The target is a DUF1642 domain-containing protein from Pyramidobacter.

Target sequence: MTNDEYARLQEMWLNATGVKEGSWVKVARAAKSHESGWNNSWMSEMNALVGRTVRVKDNRFAQGICLAISEHSSPFYAFPFFVLEPAEELKPEKYRFEPFERVLMRDTDDEAWRANVFGRYIKDSRFPHECVNNAWKQCIPYAGHEHLLGTSDEPEDWEKYYDKE

Starting minibinder sequence: REDSAYALLEVIIDSIEASGGFNAEEVKRMLDRFAEILEENKDHPKYEEQKAAYEEILKEFEEAEKQ

Here is the predicted structure of the unmutated complex.
């Protein structure tokens, strides 16, 4: 595969996936330098990004797709499209609730926190925190938040546990 | 200690207070849900403790229902 053919496939891939500047992608594997018409080298520093979700910076045609390594990177590394997978926006990892964990839960910011027992997290549900008594949008550990029970006060660390709509 | 062993009982009590009285169907639903959580988590380090607590609460619920 020539470098021009590679660049053409990369453009087709970008159009088909909707990936563009600011999009999130996962680096699924390393590549060999010049693999499949990719006109660039795989540097040892690029291995640190394998398995990670990073933000797209720029399209460099046959040299690959530049990913944001840091806000101050220059030069930066370009990755071949065939090692990239479109991904959801990277968010800080949320607290992982345990089965049987005592929790406080509610659905809206105006509701009072009520005690419950956590069962499981259901991805892509409107009410992902499935507990002994129903399922809920907002859930925080009871430990460290005991003073919030029965109040509608917001925990200072709420971002660790749930997303606001 | 005071945490997970009594958490289910506290939720049941809170539900009774919120509903304005004992509701056997609601309590049974919560007990059934907790039993499902137990079944899904047999390998969890707290499984035996939680199962024992469930069985004790279930026994009390069944005795209360016969009243």
């Amino acid at each position: 595969m020539t470098n021009d053919e590679y660049a053409r496939l990369q453009e087709m891939w970008l159009n088909a996936t909707g990936v563009k500047e600011g999009s999130w992608v996962k680096v699924a594997r390393a590549a060999k330098s010049h693999e499949s018409g990719w006109n660039n080298s795989w540097m040892s520093e690029m291995n640190a990004l394998v398995g990670r979700t990073v933000r797209v910076k720029d399209n460099r045609f046959a040299q690959g797709i530049c990913l944001a390594i840091s806000e101050h990177s220059s030069p930066f590394y370009a990755f071949p499209f065939f090692v990239l997978e479109p991904a959801e926006e990277l968010k800080p990892e949320k607290y992982r609730f345990e089965p049987f964990e005592r929790v406080l839960m509610r659905d809206t910011d105006d509701e009072a926190w009520r005690a419950n027992v956590f069962g499981r997290y259901i991805k892509d549900s409107r009410f992902p925190h499935e507990c002994v008594n129903n399922a809920w949008k907002q859930c925080i550990p009871y430990a460290g938040h005991e003073h919030l029970l029965g109040t509608s006060d917001e925990p200072e660390d709420w971002e660790k546990y749930y997303d606001k709509e | 200690r005071e945490d997970s062993a009594y958490a289910l009982l506290e939720v049941i009590i809170d539900s009774i207070e919120a509903s304005g009285g004992f509701n056997a169907e609601e309590v049974k639903r919560m007990l059934d849900r907790f039993a499902e959580i137990l079944e899904e988590n047999k390998d969890h380090p707290k499984y035996e403790e939680q199962k024992a607590a469930y069985e004790e609460i279930l026994k009390e619920f069944e005795e209360a229902e016969k009243q």

All structures and binding outcomes here come from computation, and none has been measured.

## Variant 1: positions 41 and 46

Asn41Lys + Lys46Asp comes out behind the starting design in the prediction. In the binder's loop, Lys41 lies against target Pro99 and Phe100, as Asn41 did. Asp46, in helix 3, gives up the lysine's marginal contact with Phe100. Elsewhere, binder Arg33 loses its salt bridge to target Glu130, and binder Leu8 leaves target Val132. These losses may explain the decline, and the starting sequence remains the working design.

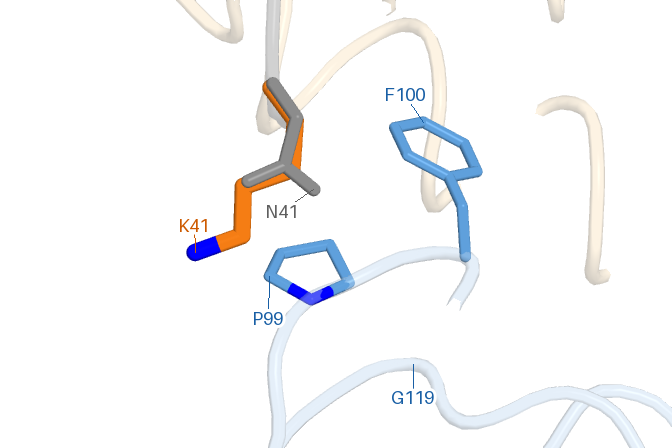
Asn41Lys beside target Pro99, Phe100 and Gly119, with the old side chain gray, the new one orange and target residues blue. Dashes in these pictures mark polar contacts in a single prediction; the text goes by what most predictions agree on, which may be fewer bonds.

## Variant 2: positions 10 and 44

With Glu10Lys + His44Thr, predicted binding is sharply reduced, and the model cannot place the binder reliably. Glu10, in helix 1, paired with target Arg102, which a lysine could repel. His44, in the loop, hydrogen-bonded to target Glu98 and rested on Pro99 and Phe100, a span threonine may be too short to cover.

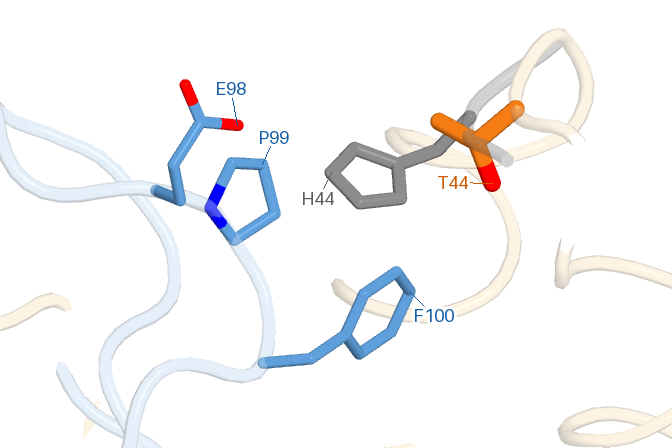
His44Thr, overlaid on the earlier pose, with target Glu98, Pro99 and Phe100.

## Variant 3: positions 11, 14 and 37

Val11Phe + Asp14Trp + Ile37His underperforms heavily in silico, leaving the pose uncertain. Val11 touched target Asn116, Asp14 grazed Ala115, and Ile37, in helix 2, covered Phe100 and Gly119. Two bulky rings may crowd helix 1, while histidine brings polarity to a nonpolar contact.

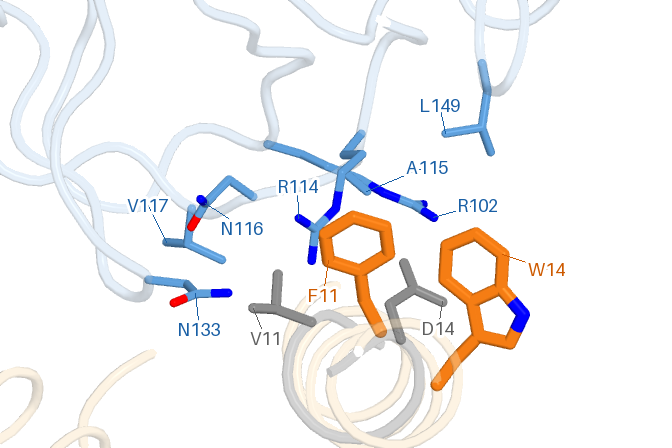
Val11Phe and Asp14Trp, overlaid on the earlier pose, near target Arg114, Ala115, Asn116 and Val117.

## Variant 4: positions 4 and 46

Ser4Leu + Lys46Phe is a poorer predicted binder. Both original residues only brushed target Phe100, and neither replacement makes a lasting target contact. The added hydrophobic surface apparently finds no partner, though the contacts say little else about the drop.

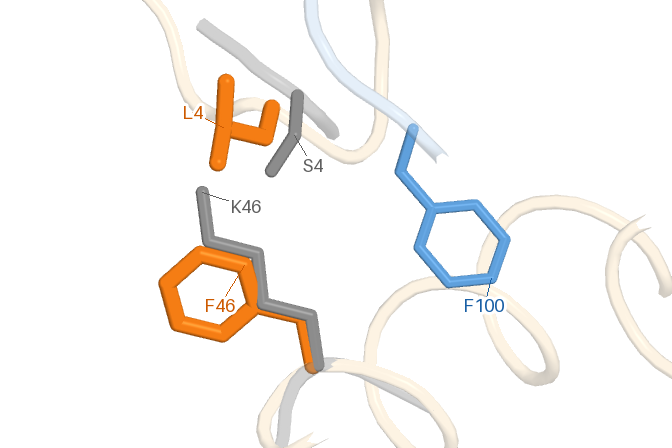
Ser4Leu and Lys46Phe with target Phe100.

## Variant 5: positions 8 and 33

Leu8Phe + Arg33His is less likely to bind, by the model. Phe8 keeps leucine's contact with target Val132. Arg33, in helix 2, also touched Val132 and formed a salt bridge with Glu130, despite the like charge of target Arg120 nearby. His33 instead hydrogen-bonds to Glu130 and to the backbone of Cys131 and Val132. These bonds may not make up for the lost charge pair, although Phe8 could also be responsible.

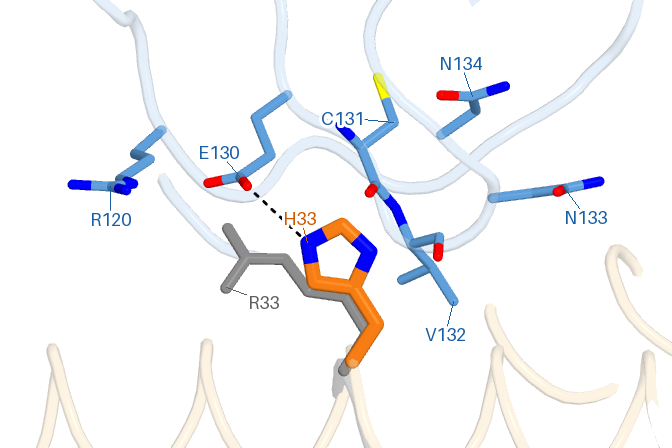
Arg33His among target Arg120, Glu130, Cys131 and Val132.

## Variant 6: positions 8 and 11

Leu8His + Val11Trp falls far behind in the prediction. The binder shifts: residue 8 moves from target Val132 to Arg102, and residue 11 from Asn116 to Ala115 and Tyr142. Binder Ile12 gains contacts with target Asn116 and Val117, but Ala7 and Glu10 both lose Arg102. Tryptophan may be too large for the space valine occupied.

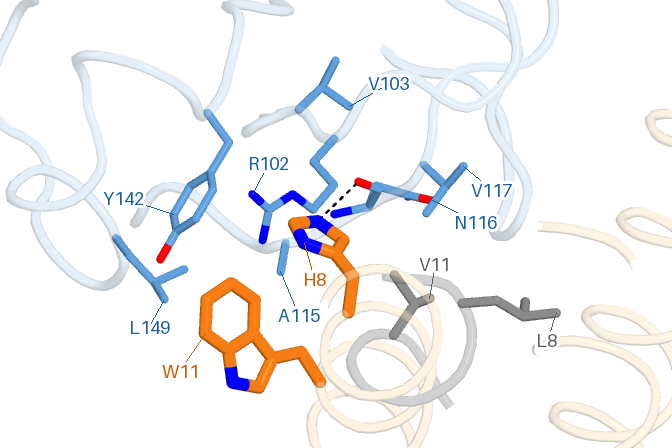
Val11Trp and Leu8His with target Arg102, Ala115, Asn116 and Tyr142.

## Variant 7: positions 18, 33 and 37

Predicted binding is reduced for Ala18Glu + Arg33Phe + Ile37Gln. Glu18 turns a faint contact with target Arg114 into a salt bridge, and Phe33 spreads over Gly119, Glu130, Cys131 and Val132. However, phenylalanine cannot pair with Glu130's charge, Gln37 keeps Gly119 but loses Phe100, and binder Phe34 leaves Val132. The losses seem to outweigh the gains.

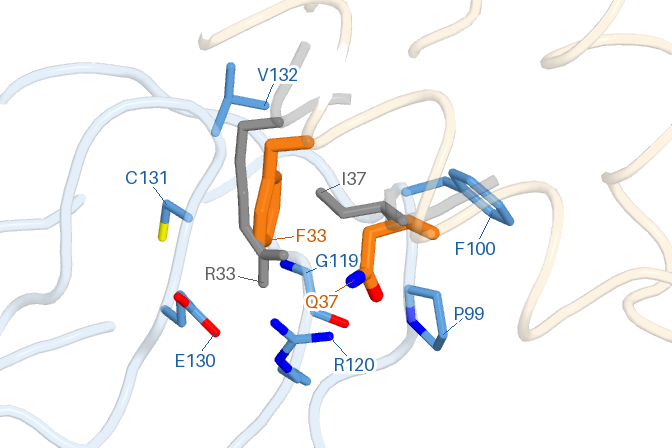
Arg33Phe and Ile37Gln with target Phe100, Gly119, Glu130 and Val132.

## Variant 8: positions 11 and 41

Val11His + Asn41Met is much less likely to bind, by the model, and yields no dependable pose. Val11 sat against target Asn116, and Asn41 against Pro99 and Phe100. A ring at position 11 again accompanies a large decline, suggesting limited room, though it has never been tested alone.

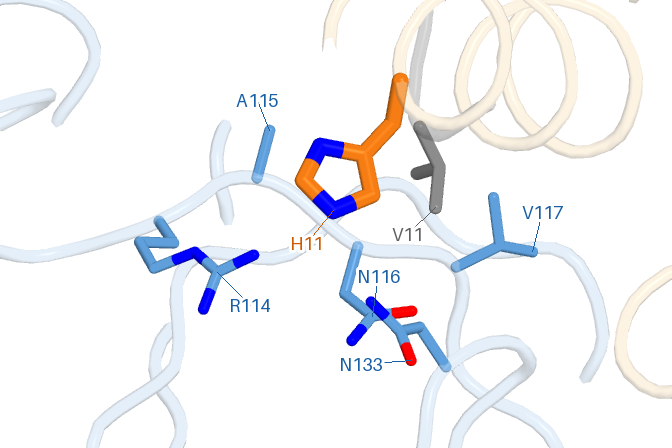
Val11His, overlaid on the earlier pose, near target Ala115, Asn116 and Val117.

## Variant 9: positions 10, 33 and 34

Glu10Tyr + Arg33Leu + Phe34Leu is a far poorer predicted binder, with no convincing placement on the target. The mutations remove the charges that paired with target Arg102 and Glu130, along with the ring that touched both Phe100 and Val132. Leucine may fill that space less well, but the three effects cannot be separated.

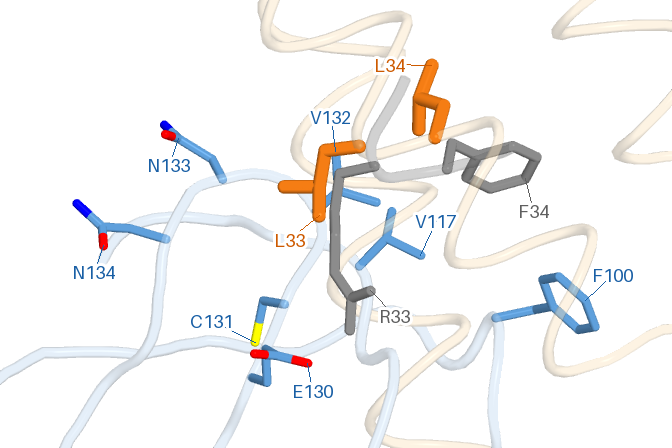
Arg33Leu and Phe34Leu, overlaid on the earlier pose, with target Phe100, Glu130 and Val132.

## Variant 10: positions 34 and 50

Phe34Tyr + Gln50Ala comes out far ahead in the prediction. Tyr34 keeps the aromatic contacts with target Phe100 and Val132, and Ala50, in helix 3, still touches Phe100. In helix 1, Glu10 gains target Ala115 and Asp14 gains Arg114, while Leu8 loses Val132. The smaller residue at 50 may let the binder settle more closely, or tyrosine may fit better; neither is tested separately. This variant becomes the working design.

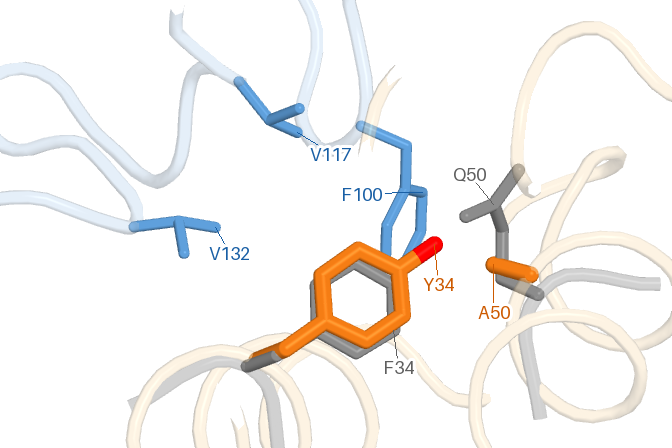
Phe34Tyr and Gln50Ala with target Phe100, Val117 and Val132.

## Variant 11: positions 6, 10 and 25

Tyr6Glu + Glu10Ala + Glu25Arg outperforms the working design in silico. Tyr6 rested on target Arg102, while Glu10 formed a salt bridge with it and touched Ala115. Their replacements make only glancing contacts, and position 25 stays clear of the target. Binder Tyr34 now reaches target Val117, so smaller side chains on helix 1 may permit a closer fit. The Arg102 salt bridge appears dispensable here, and all three mutations are carried forward.

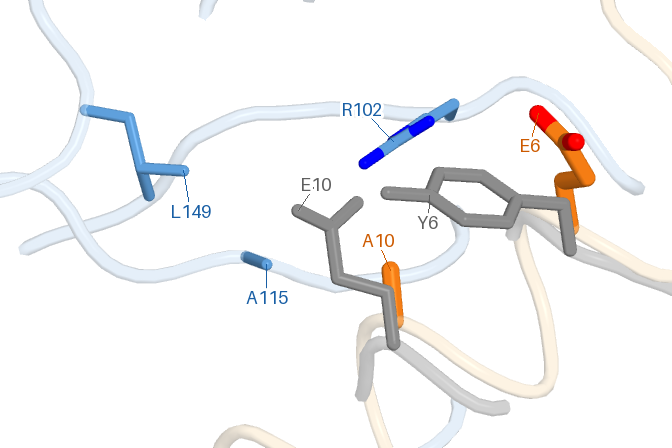
Glu10Ala and Tyr6Glu near target Arg102 and Ala115.

## Variant 12: positions 7 and 33

Ala7Gly + Arg33Pro greatly reduces predicted binding. Gly7 retains little of alanine's contact with target Arg102, and Pro33 touches Asn133 in place of Glu130 and Val132. Binder Glu6 gains a salt bridge to Arg102, but Tyr34 loses target Phe100, Val11 loses Ala115, and Asp14 no longer rests against Arg114. Glycine and proline both tend to destabilize helices, which could loosen the whole binding face.

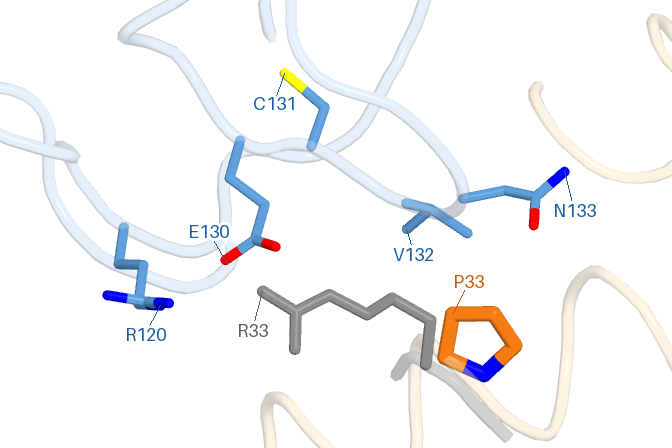
Arg33Pro near target Glu130, Val132 and Asn133.

## Variant 13: positions 33, 38 and 40

Arg33Tyr + Leu38Glu + Glu40Asp lands far behind in the prediction, without a trustworthy pose. Tyrosine cannot replace the salt bridge to target Glu130, and glutamate puts a charge where Leu38 met the hydrophobic ring of Phe100. Glu40 only skimmed target Arg120 in the working design, so shortening it probably matters less.

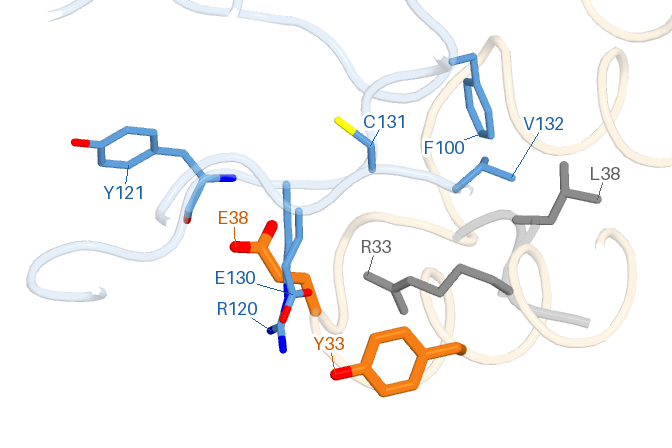
Arg33Tyr and Leu38Glu, overlaid on the earlier pose, with target Phe100, Arg120 and Glu130.

## Variant 14: positions 10 and 47

Ala10Ile + Tyr47Asp underperforms in silico. Like alanine, Ile10 only grazes target Arg102 and Ala115, while Asp47 loses tyrosine's light contact with Phe100. Binder Lys46 now meets Phe100, but Val11 loses target Ala115 and Tyr34 loses Val117. Either the branched isoleucine or the new charge in helix 3 might disturb the fit.

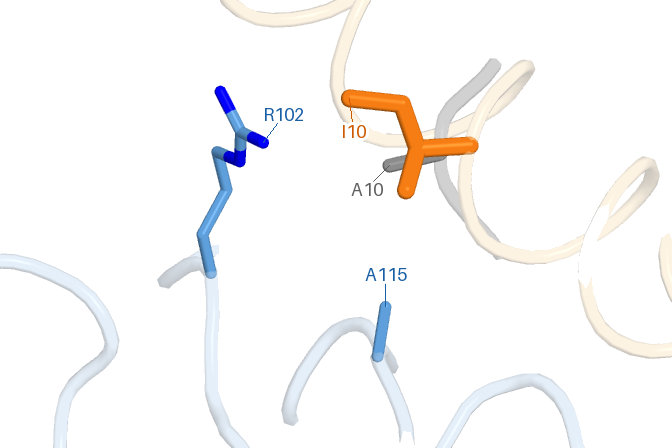
Ala10Ile beside target Arg102 and Ala115.

## Variant 15: positions 7 and 11

Predicted binding drops steeply with Ala7Gln + Val11Ala. Despite its length, Gln7 makes less contact with target Arg102 than alanine did. In the working design, Val11 touches target Ala115, Asn116, Val117 and Val132, whereas Ala11 reaches only Asn116. Binder Asp14 also loses its salt bridge to target Arg114. Taken with the earlier ring substitutions, this suggests that valine is about the size this site accepts.

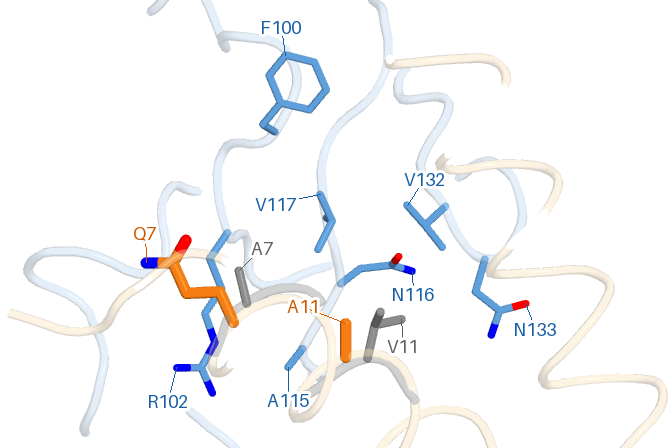
Val11Ala and Ala7Gln with target Arg102, Ala115, Asn116, Val117 and Val132.

## Variant 16: positions 46 and 47

Lys46Ala + Tyr47His leaves predicted binding essentially unchanged. Both helix 3 positions make only marginal contact with target Phe100 before and after, which may explain the tolerance. The working design stays as it is.

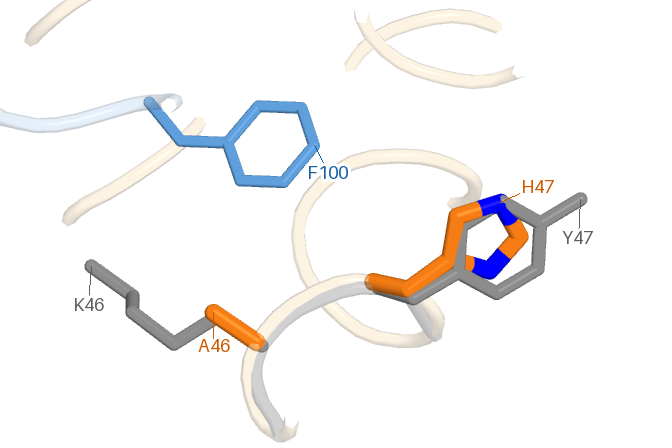
Lys46Ala and Tyr47His near target Phe100.

## What the predictions favor

The best design is variant 11, carrying Tyr6Glu + Glu10Ala + Glu25Arg + Phe34Tyr + Gln50Ala. It is a far better predicted binder than the starting design, and its interface is modelled with confidence.

Final sequence: REDSAEALLAVIIDSIEASGGFNAREVKRMLDRYAEILEENKDHPKYEEAKAAYEEILKEFEEAEKQ

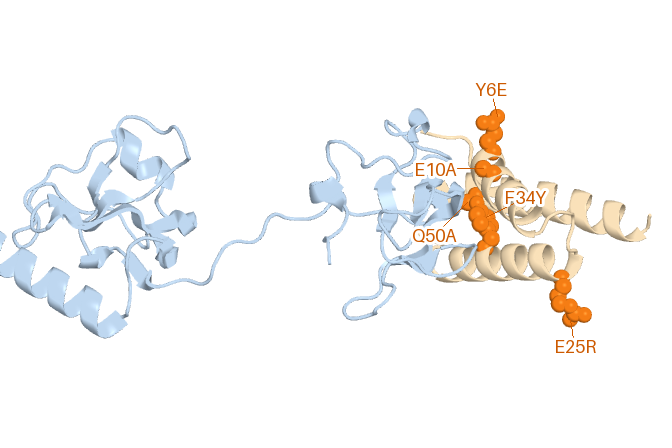
The final complex, with the target pale blue, the binder pale orange and side chains that differ from the start as orange spheres.

Because mutations always came in groups, the preferences at single positions are inferences. The predictions favor surrounding target Phe100 with an aromatic residue at binder position 34, aliphatic Ile37 and Leu38, and a small Ala50. Tyr34 also reaches target Val117 and Val132. In the loop, Asn41 and His44 cover target Pro99 and Phe100, with His44 hydrogen-bonding to Glu98.

On helix 1, the model favors compact side chains: Ala7 against target Arg102, alanine at 10, and Val11 between Ala115, Asn116, Val117 and Val132. On helix 2, Met30 covers target Val132 and Asn133, though it was never varied. Two salt bridges complete the interface, binder Asp14 to target Arg114 and binder Arg33 to target Glu130. Every variant that replaces Arg33 comes out behind in the prediction.

The predictions argue against rings or alanine at 11, polar replacements at 37 and 38, helix-breaking residues in the binding face, and added hydrophobic bulk at its edges.